# Reshaping an antibody interface against ribosomal protein uL11

How can an antibody grip a surface where very small side chains lie beside long, flexible, charged ones? This mostly helical site on uL11, a protein of the bacterial large ribosomal subunit, posed that problem. Glycine and alanine leave backbone exposed, while lysine and arginine combine a hydrocarbon stem with a positive tip.

Target sequence: MSGKDTVRMTLELEAGNASVAELGKMLGQVGLNIREVKRAYDEATASQRGDIVPVVVTVEPDRSYRLRYKTPPTAFLIRKALGRKGSDRPGHEAAGELDQRRLREIAQRKLPDLNTSDVEAAMRMIAGTARSMGVTIAPT

Starting antibody variable domains: VH: QITLKESGPTLVKPTQTLTLTCTVSGFSLTDYEVNWIRQPPGKALEWLGVIFPDNTKVYNAAFMSRLTITKDNSKNQVVLTMNNMDPVDTATYYCARSGWDESLGLFDYWGQGTLVTVSS VL: DIQMTQSPSSLSASVGDRVTITCKASQDILKYLAWYQQKPGKAPKLLIYDASTRQTGVPDRFSGSGYGTDFTFTISSLQPEDIATYFCQQYYNIPYTFGQGTKLEIK

Predicted complex (target, then binder):
Amino acid sequence: MSGKDTVRMTLELEAGNASVAELGKMLGQVGLNIREVKRAYDEATASQRGDIVPVVVTVEPDRSYRLRYKTPPTAFLIRKALGRKGSDRPGHEAAGELDQRRLREIAQRKLPDLNTSDVEAAMRMIAGTARSMGVTIAPT
Amino acid sequence: QITLKESGPTLVKPTQTLTLTCTVSGFSLTDYEVNWIRQPPGKALEWLGVIFPDNTKVYNAAFMSRLTITKDNSKNQVVLTMNNMDPVDTATYYCARSGWDESLGLFDYWGQGTLVTVSS
Amino acid sequence: DIQMTQSPSSLSASVGDRVTITCKASQDILKYLAWYQQKPGKAPKLLIYDASTRQTGVPDRFSGSGYGTDFTFTISSLQPEDIATYFCQQYYNIPYTFGQGTKLEIK
């Protein structure tokens, strides 16, 4: 048994420029140093500016903590690849079209966070998310 | 014009609950954090807590067991509730706006303050 | 909690004098230090933030410097309206904490 409770939370933050207000809201009551966490996050994600990079914050009873960085959310990557938001009427009116090359690139980026190592399976998962956003997938 | 104004009772008895209201104007509670800060006579200011636009609250651990901050965005009001008042809680109570994001914890506009005396 | 210690606790000076007040943090707070002016019976007024940046509308005779743990606030030429208590405040981390104040009087 680990003994005391470990607190774990996931924050979606802007790479290289984490919001101090978001960190204050989520971490302020658990007693972490908000600006130290911002510095660590910004340094670790500096090469990914322009993306949303989720971080899993694990806080131990003695207030030590560690950060684990995840891949950007699927919906975010789809919107970025298209340069716009998806359709509000999925399957009826196209909000944009995601070609197979971009679909594969997103899938490969997401693999570390998915339940599969199979790129083709990941592409099907990404395509499903795209369709729920009203984005069409180009034929082969 | 940005203003904050504290209102409520000026005298409470030991063990009673204090309720203060901060009425704001010139900015929206959906955009800015509001803090409560107090100053005991002749002593340093003490930060009590903050309420964020999304209604998240963060309290100073020293007061957390007795303190509640709430708000009503449509009425432009932030409410401080502090239980089990004691004579050592006699202070001038301020509400203050903190700056946005990088300026979190920087108090750019303050109310005039209201003195609350806790005595038998 | 981060303790903020000001020096001196009180100070008398003449109009036109250069006045210096120091503030020491119990741990590294980088640049996240503010200076406030509080006149008797009034709320604090923000003068300086980020250790050295003057708030809009604050006369240029007020200045601040420092980084890390040691900070200085200066009034270059004291004016009669500068009679007040001056506080430092850290906003590096919660809980936000204040110095005990320096009471400034005119001789």

All structures and binding outcomes here were predicted by computation, and none was measured. HC and LC mark the antibody's heavy and light chains, each numbered sequentially, and residues without a chain label belong to uL11. At each step, a script made replacements in the best design so far.

## Step 1: HC Val58→Phe and LC Tyr32→Gln

With HC Val58→Phe and LC Tyr32→Gln, computed binding went down sharply. HC Val58, in CDR-H2, had rested against Gly28 and Gln29, and LC Tyr32, in CDR-L1, against Arg35. The variant could not be placed reliably. Crowding by phenylalanine and loss of a ring beside the arginine were both plausible causes, but the pairing did not separate them.

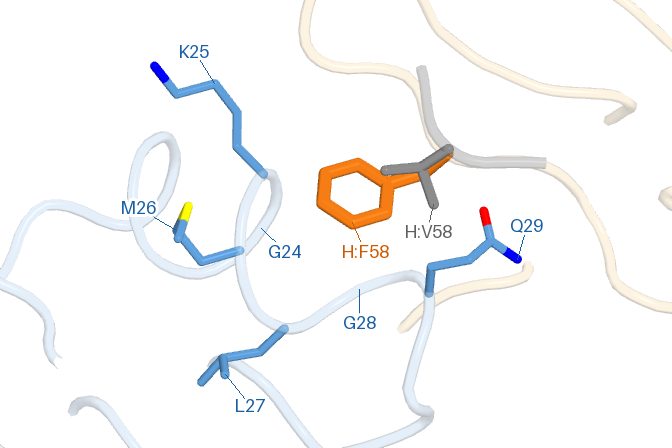
HC Val58→Phe overlaid on the earlier pose near target Lys25, Gly28 and Gln29, with the old side chain gray, the new one orange and the target blue. These views use one predicted model apiece and draw its polar contacts as dashes; a bond that most other predictions lack is treated as absent in the text.

## Step 2: HC Leu104→Glu and LC Tyr92→Ala

Combining HC Leu104→Glu with LC Tyr92→Ala made the modelled interface deteriorate greatly. HC Leu104, in CDR-H3, had contacted Val20 and hydrogen-bonded to Arg35 through its backbone, while LC Tyr92, in CDR-L3, had covered Asn33 and Arg35. No dependable pose emerged. A charge beside nonpolar Val20, the missing ring, or both may have been responsible.

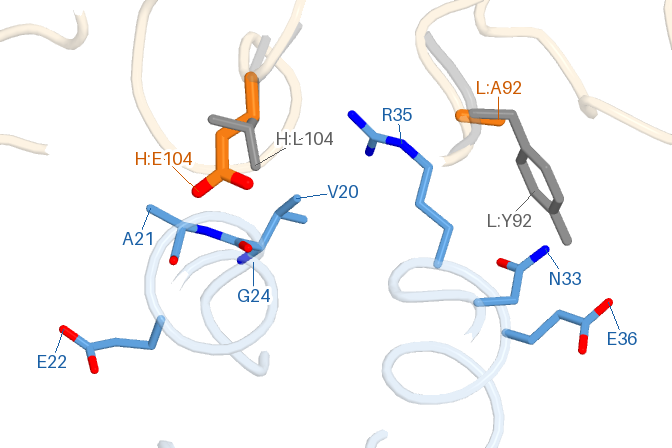
HC Leu104→Glu and LC Tyr92→Ala on the earlier pose, with target Val20, Asn33 and Arg35.

## Step 3: LC Leu30→Val

LC Leu30→Val left computed binding about the same. This CDR-L1 leucine had only grazed Arg39, and the shorter valine made no lasting contact, suggesting that the position contributed little. The starting design was retained.

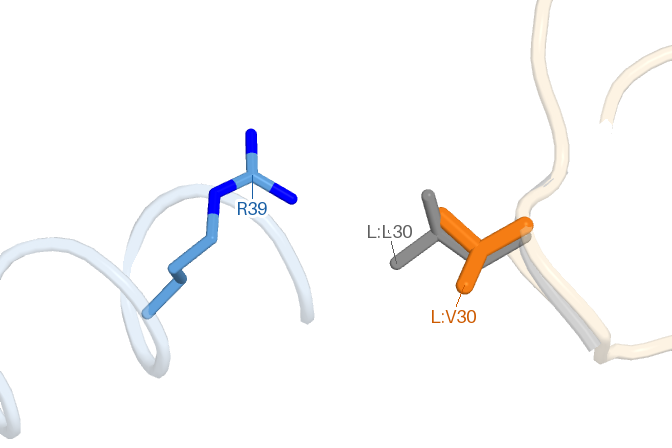
LC Leu30→Val with target Arg39.

## Step 4: HC Tyr59→Asn and HC Asp101→Gln

Computed binding went down with HC Tyr59→Asn and HC Asp101→Gln. The backbone of HC Tyr59, in CDR-H2, had hydrogen-bonded to Gln29. HC Asp101, in CDR-H3, had bonded to Ser19 and the backbone of Val20 and Ala21.

A short carboxylate suits the exposed backbone amides at the start of a helix, and the longer, neutral glutamine may have fitted less well. However, the variant's pose was uncertain and neither replacement was tested alone.

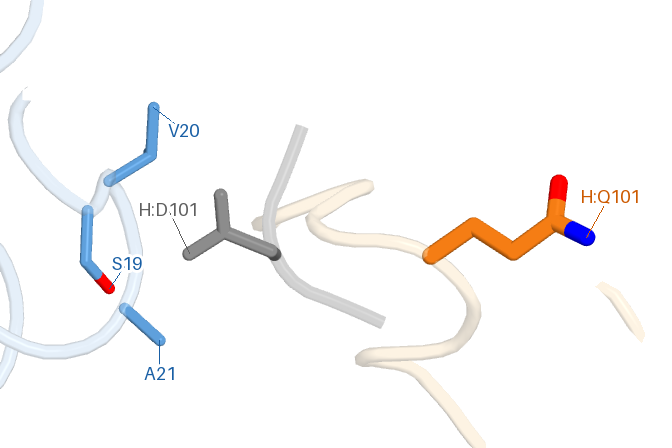
HC Asp101→Gln superimposed on the earlier pose beside target Ser19, Val20 and Ala21.

## Step 5: HC Phe52→Leu

The modelled interface deteriorated severely after HC Phe52→Leu. The CDR-H2 ring had lain against Lys25, which also formed a salt bridge with HC Asp54. The leucine variant had no trustworthy placement. Since both side chains are hydrophobic, the broad, flat shape of phenylalanine probably mattered.

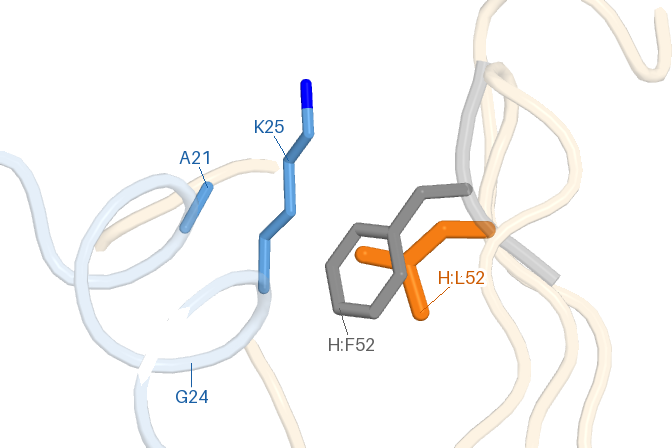
HC Phe52→Leu near target Ala21, Gly24 and Lys25.

## Step 6: HC Thr56→Asn and LC Tyr91→Phe

With HC Thr56→Asn and LC Tyr91→Phe, computed binding went up, and both were carried forward. HC Asn56, in CDR-H2, contacted Lys25 as the threonine had. LC Phe91, in CDR-L3, kept its backbone hydrogen bond to Arg35, which did not require the tyrosine hydroxyl. Elsewhere, HC Phe52 gained contact with Gly24. The fit may have shifted subtly, but neither replacement could be credited alone.

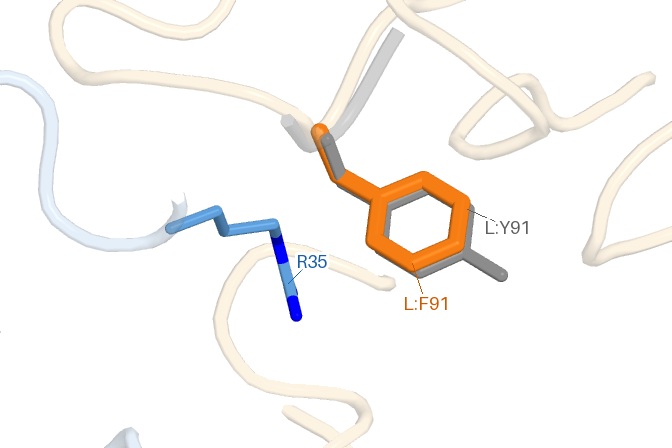
LC Tyr91→Phe with target Arg35.

## Step 7: HC Ser103→Gly

HC Ser103→Gly sent computed binding down steeply. The CDR-H3 serine had only brushed Arg35, and glycine made no persistent contact. HC Phe52 lost Gly24, while LC Ile94 gained packing against Gly28. These small shifts did not readily explain so large a loss, although glycine may have made the loop too flexible.

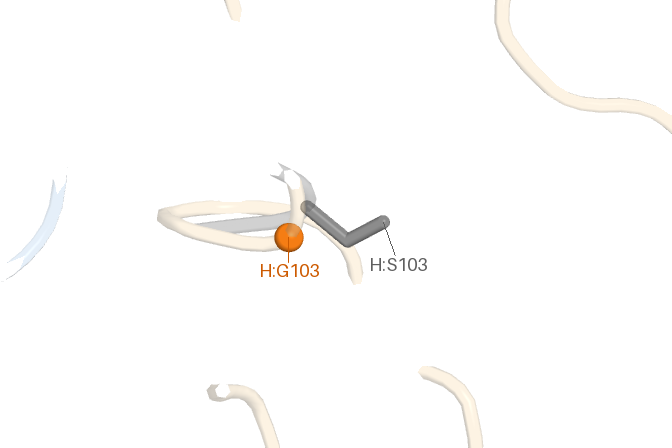
HC Ser103→Gly, with no target residue close enough to draw.

## Step 8: HC Ser103→Tyr

The modelled interface improved with HC Ser103→Tyr, which joined the best design so far. The serine's faint contact with Arg35 gave way to no stable contact, and HC Glu102 lost its salt bridge to Lys38, so contacts did not account for the gain. An effect on loop shape, with tyrosine restricting motion that glycine allowed, would fit both replacements at this position.

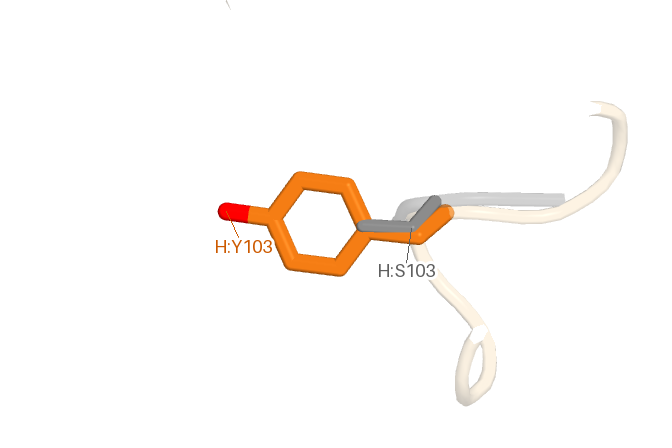
HC Ser103→Tyr, with no target residue within drawing range.

## Step 9: LC Tyr92→Glu

After LC Tyr92→Glu, computed binding was essentially unchanged, and tyrosine stayed. Its packing against Asn33 and Arg35 was exchanged for a hydrogen bond to Asn33. That bond, perhaps helped by a negative charge near the target's arginines, may have offset the lost ring.

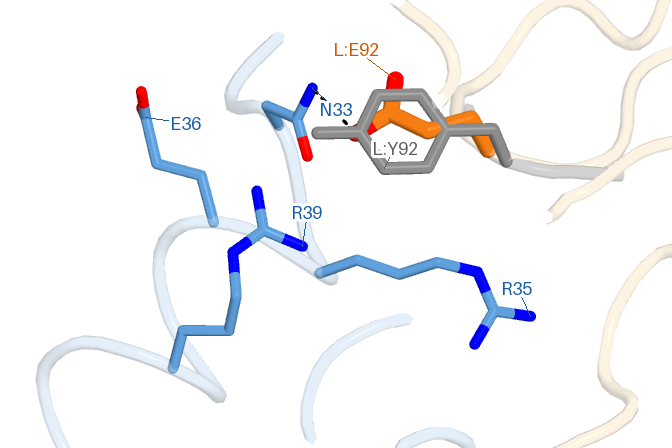
LC Tyr92→Glu among target Asn33, Arg35, Glu36 and Arg39.

## Step 10: LC Tyr32→Phe

LC Tyr32→Phe made little difference to computed binding and was not adopted. Phenylalanine lay against Arg35 just as tyrosine had. Aromatic rings pair well with arginine, and the hydroxyl appeared dispensable here.

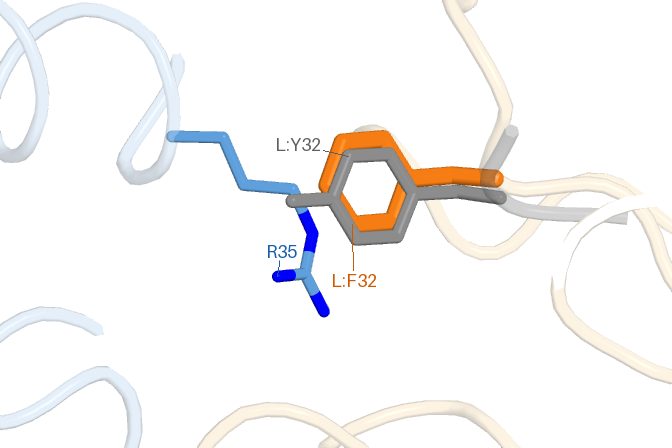
LC Tyr32→Phe beside target Arg35.

## Step 11: HC Leu104→Asp

With HC Leu104→Asp, computed binding went far down. Leucine had provided packing against Val20 and a backbone hydrogen bond to Arg35, whereas the variant could not be positioned with confidence. Stripping water from a carboxylate beside a nonpolar group is costly. That likely explanation also fitted the glutamate in step 2, and this time no second replacement clouded the result.

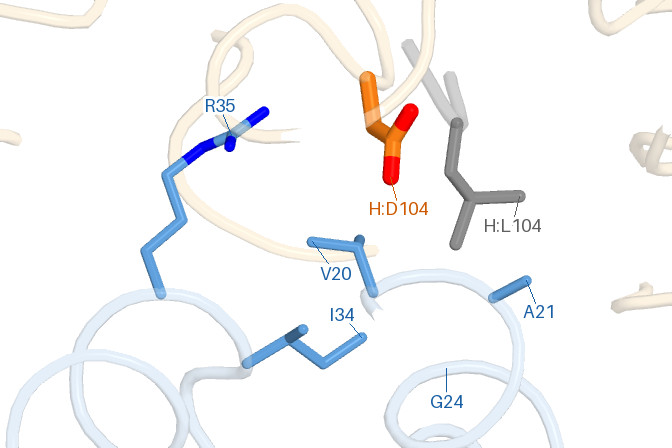
HC Leu104→Asp near target Val20, Ala21 and Arg35.

## Step 12: HC Val58→Glu and LC Tyr92→His

Pairing HC Val58→Glu with LC Tyr92→His made the modelled interface deteriorate sharply. The valine had contacted Gly28 and Gln29, and the tyrosine Asn33 and Arg35, but the new contacts could not be established. Because LC position 92 had tolerated glutamate, suspicion fell more on the longer, charged side chain at HC position 58, though histidine was not cleared.

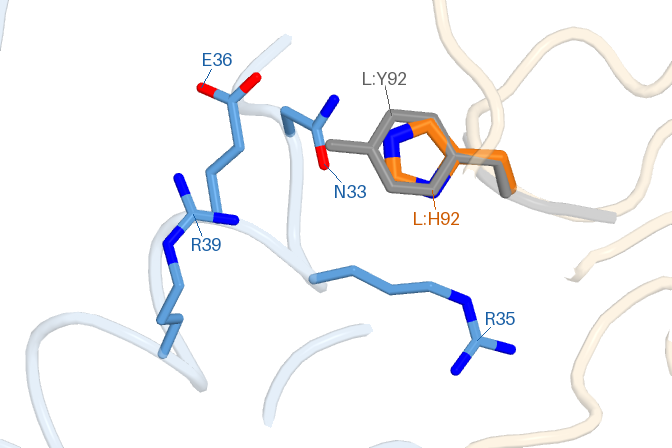
LC Tyr92→His laid over the earlier pose near target Asn33 and Arg35.

## Step 13: HC Asn56→Asp and HC Glu102→Asp

Computed binding went down greatly with HC Asn56→Asp and HC Glu102→Asp. In the best design so far, the asparagine lightly touched Lys25, and the CDR-H3 glutamate hydrogen-bonded to Arg35 through its backbone. The variant gave no reliable pose, leaving the cause unresolved. One replacement added a charge near HC Asp54 and the other shortened a side chain, so either could have disturbed its loop.

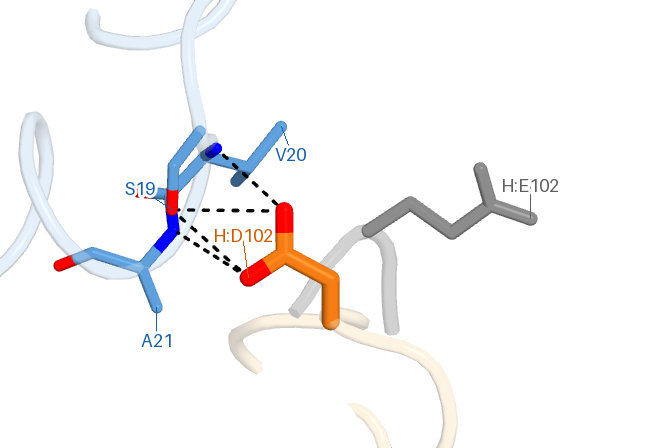
HC Glu102→Asp with target Ser19, Val20 and Ala21.

## Step 14: LC Ile94→Thr

Computed binding held about level after LC Ile94→Thr, so isoleucine remained. Both side chains merely skimmed Gly28 from CDR-L3. Threonine has similar branching, and its polarity probably cost little at such a light contact.

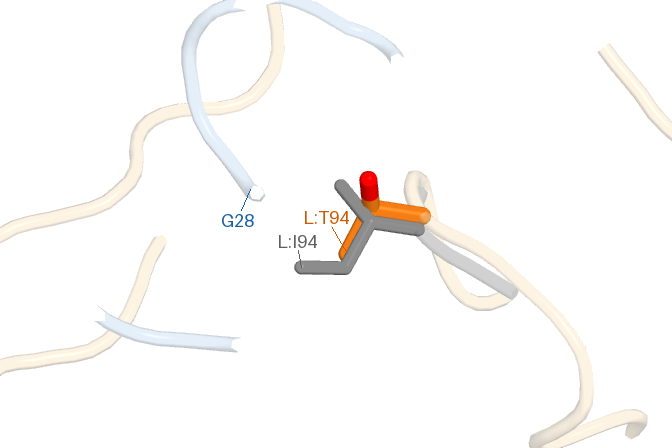
LC Ile94→Thr beside target Gly28.

## Step 15: HC Phe52→Pro

HC Phe52→Pro caused a large deterioration in the modelled interface. The ring had covered Gly24 and Lys25, and no convincing arrangement was found with proline. Proline removes the aromatic face and constrains the backbone, so it may have altered CDR-H2 as well as sacrificing packing.

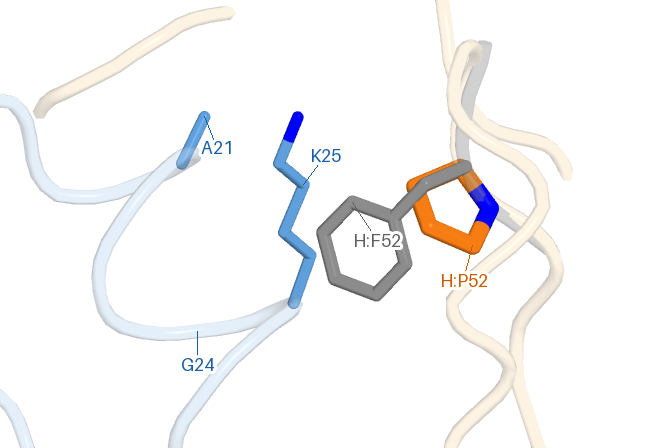
HC Phe52→Pro placed on the earlier pose near target Ala21, Gly24 and Lys25.

## Step 16: LC Tyr96→Trp

With LC Tyr96→Trp, computed binding went up, and the replacement was kept. The CDR-L3 tyrosine had made no consistent contact, and tryptophan only just reached Ile34.

More changed around it. HC Val58 gained packing against Lys25, and LC Tyr92 gained a hydrogen bond to Asn33. HC Leu104 switched from Val20 to Ala21 and lost its backbone bond to Arg35, while HC Phe52 lost Gly24. The larger ring may therefore have acted by resettling neighbouring loops.

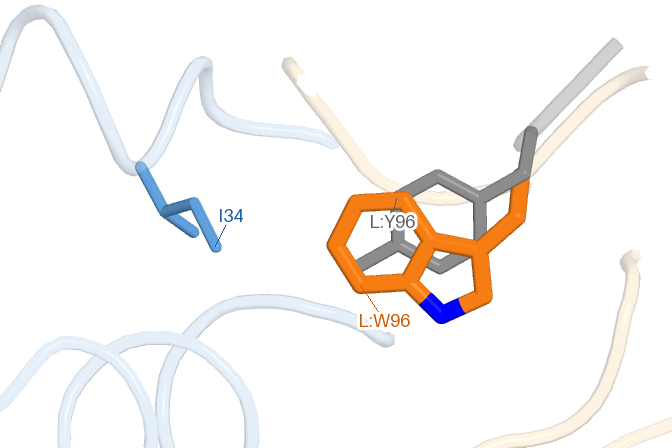
LC Tyr96→Trp with target Ile34.

## Step 17: HC Phe52→Leu

Tried in the updated design, HC Phe52→Leu drove computed binding far down. Leucine still contacted Lys25 as phenylalanine had, and HC Leu104 regained Val20. However, HC Asp54 lost its packing against Lys25, and HC Val58 lost both Lys25 and Gln29. The ring seemed to support the fit of its CDR-H2 neighbours, which could also explain step 5.

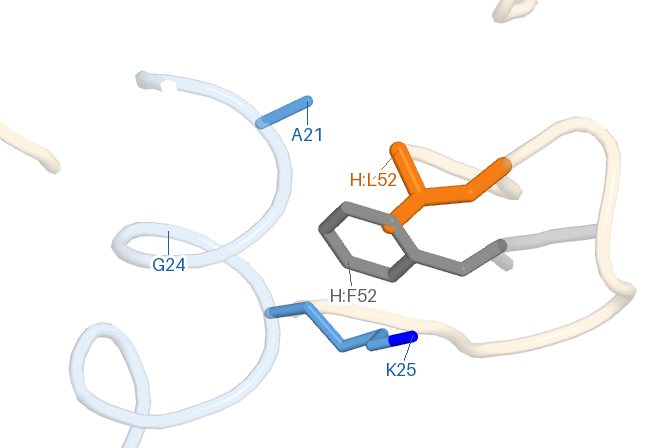
HC Phe52→Leu alongside target Ala21, Gly24 and Lys25.

## The design with HC Thr56→Asn, HC Ser103→Tyr, LC Tyr91→Phe and LC Tyr96→Trp

The design from step 16 was the best overall. Its computed binding was far above that of the start, and its interface was predicted with moderate confidence.

Final sequence: VH: QITLKESGPTLVKPTQTLTLTCTVSGFSLTDYEVNWIRQPPGKALEWLGVIFPDNNKVYNAAFMSRLTITKDNSKNQVVLTMNNMDPVDTATYYCARSGWDEYLGLFDYWGQGTLVTVSS VL: DIQMTQSPSSLSASVGDRVTITCKASQDILKYLAWYQQKPGKAPKLLIYDASTRQTGVPDRFSGSGYGTDFTFTISSLQPEDIATYFCQQFYNIPWTFGQGTKLEIK

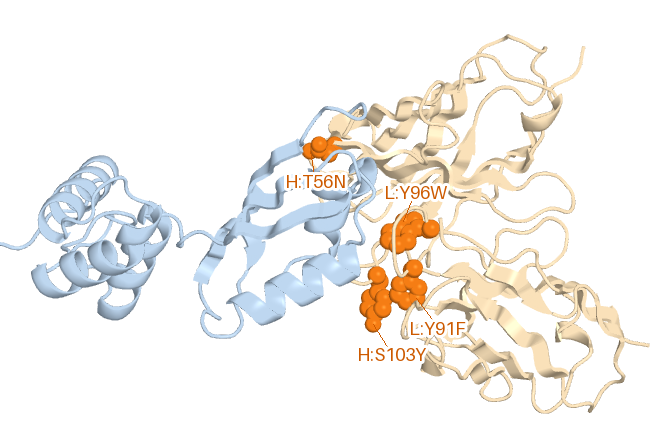
The whole final complex, with uL11 pale blue, the antibody pale orange and the side chains that differ from the start as orange spheres.

## What uL11 asked of a binder

Around Lys25, Gly28 and Gln29, the predictions favored a closely fitted CDR-H2, with an aromatic ring at HC Phe52, a salt-bridging carboxylate at HC Asp54 and probably a compact nonpolar side chain at HC Val58. Near Ser19, Val20 and Ala21, they favored the short hydrogen-bond acceptor HC Asp101 and the hydrophobic HC Leu104. The evidence was firmest for HC positions 52 and 104, since HC Asp54 was never varied and the other two changed only in pairs.

From Leu32 to Arg35, the modelled interface used rings at LC Tyr32 and LC Tyr92, hydrogen bonds from LC Asn93 to the target backbone, and backbone bonds from HC Glu102 and LC Phe91 to Arg35. Phenylalanine served about equally well at LC position 32, as did glutamate at LC position 92.

The predictions argued against leucine or proline at HC position 52, an acid at HC position 104 and glycine at HC position 103. They favored preserving the central side chains while adjusting their surroundings, with HC Asn56 and LC Phe91 as a pair, and large aromatics at HC Tyr103 and LC Trp96 that made little direct contact with uL11.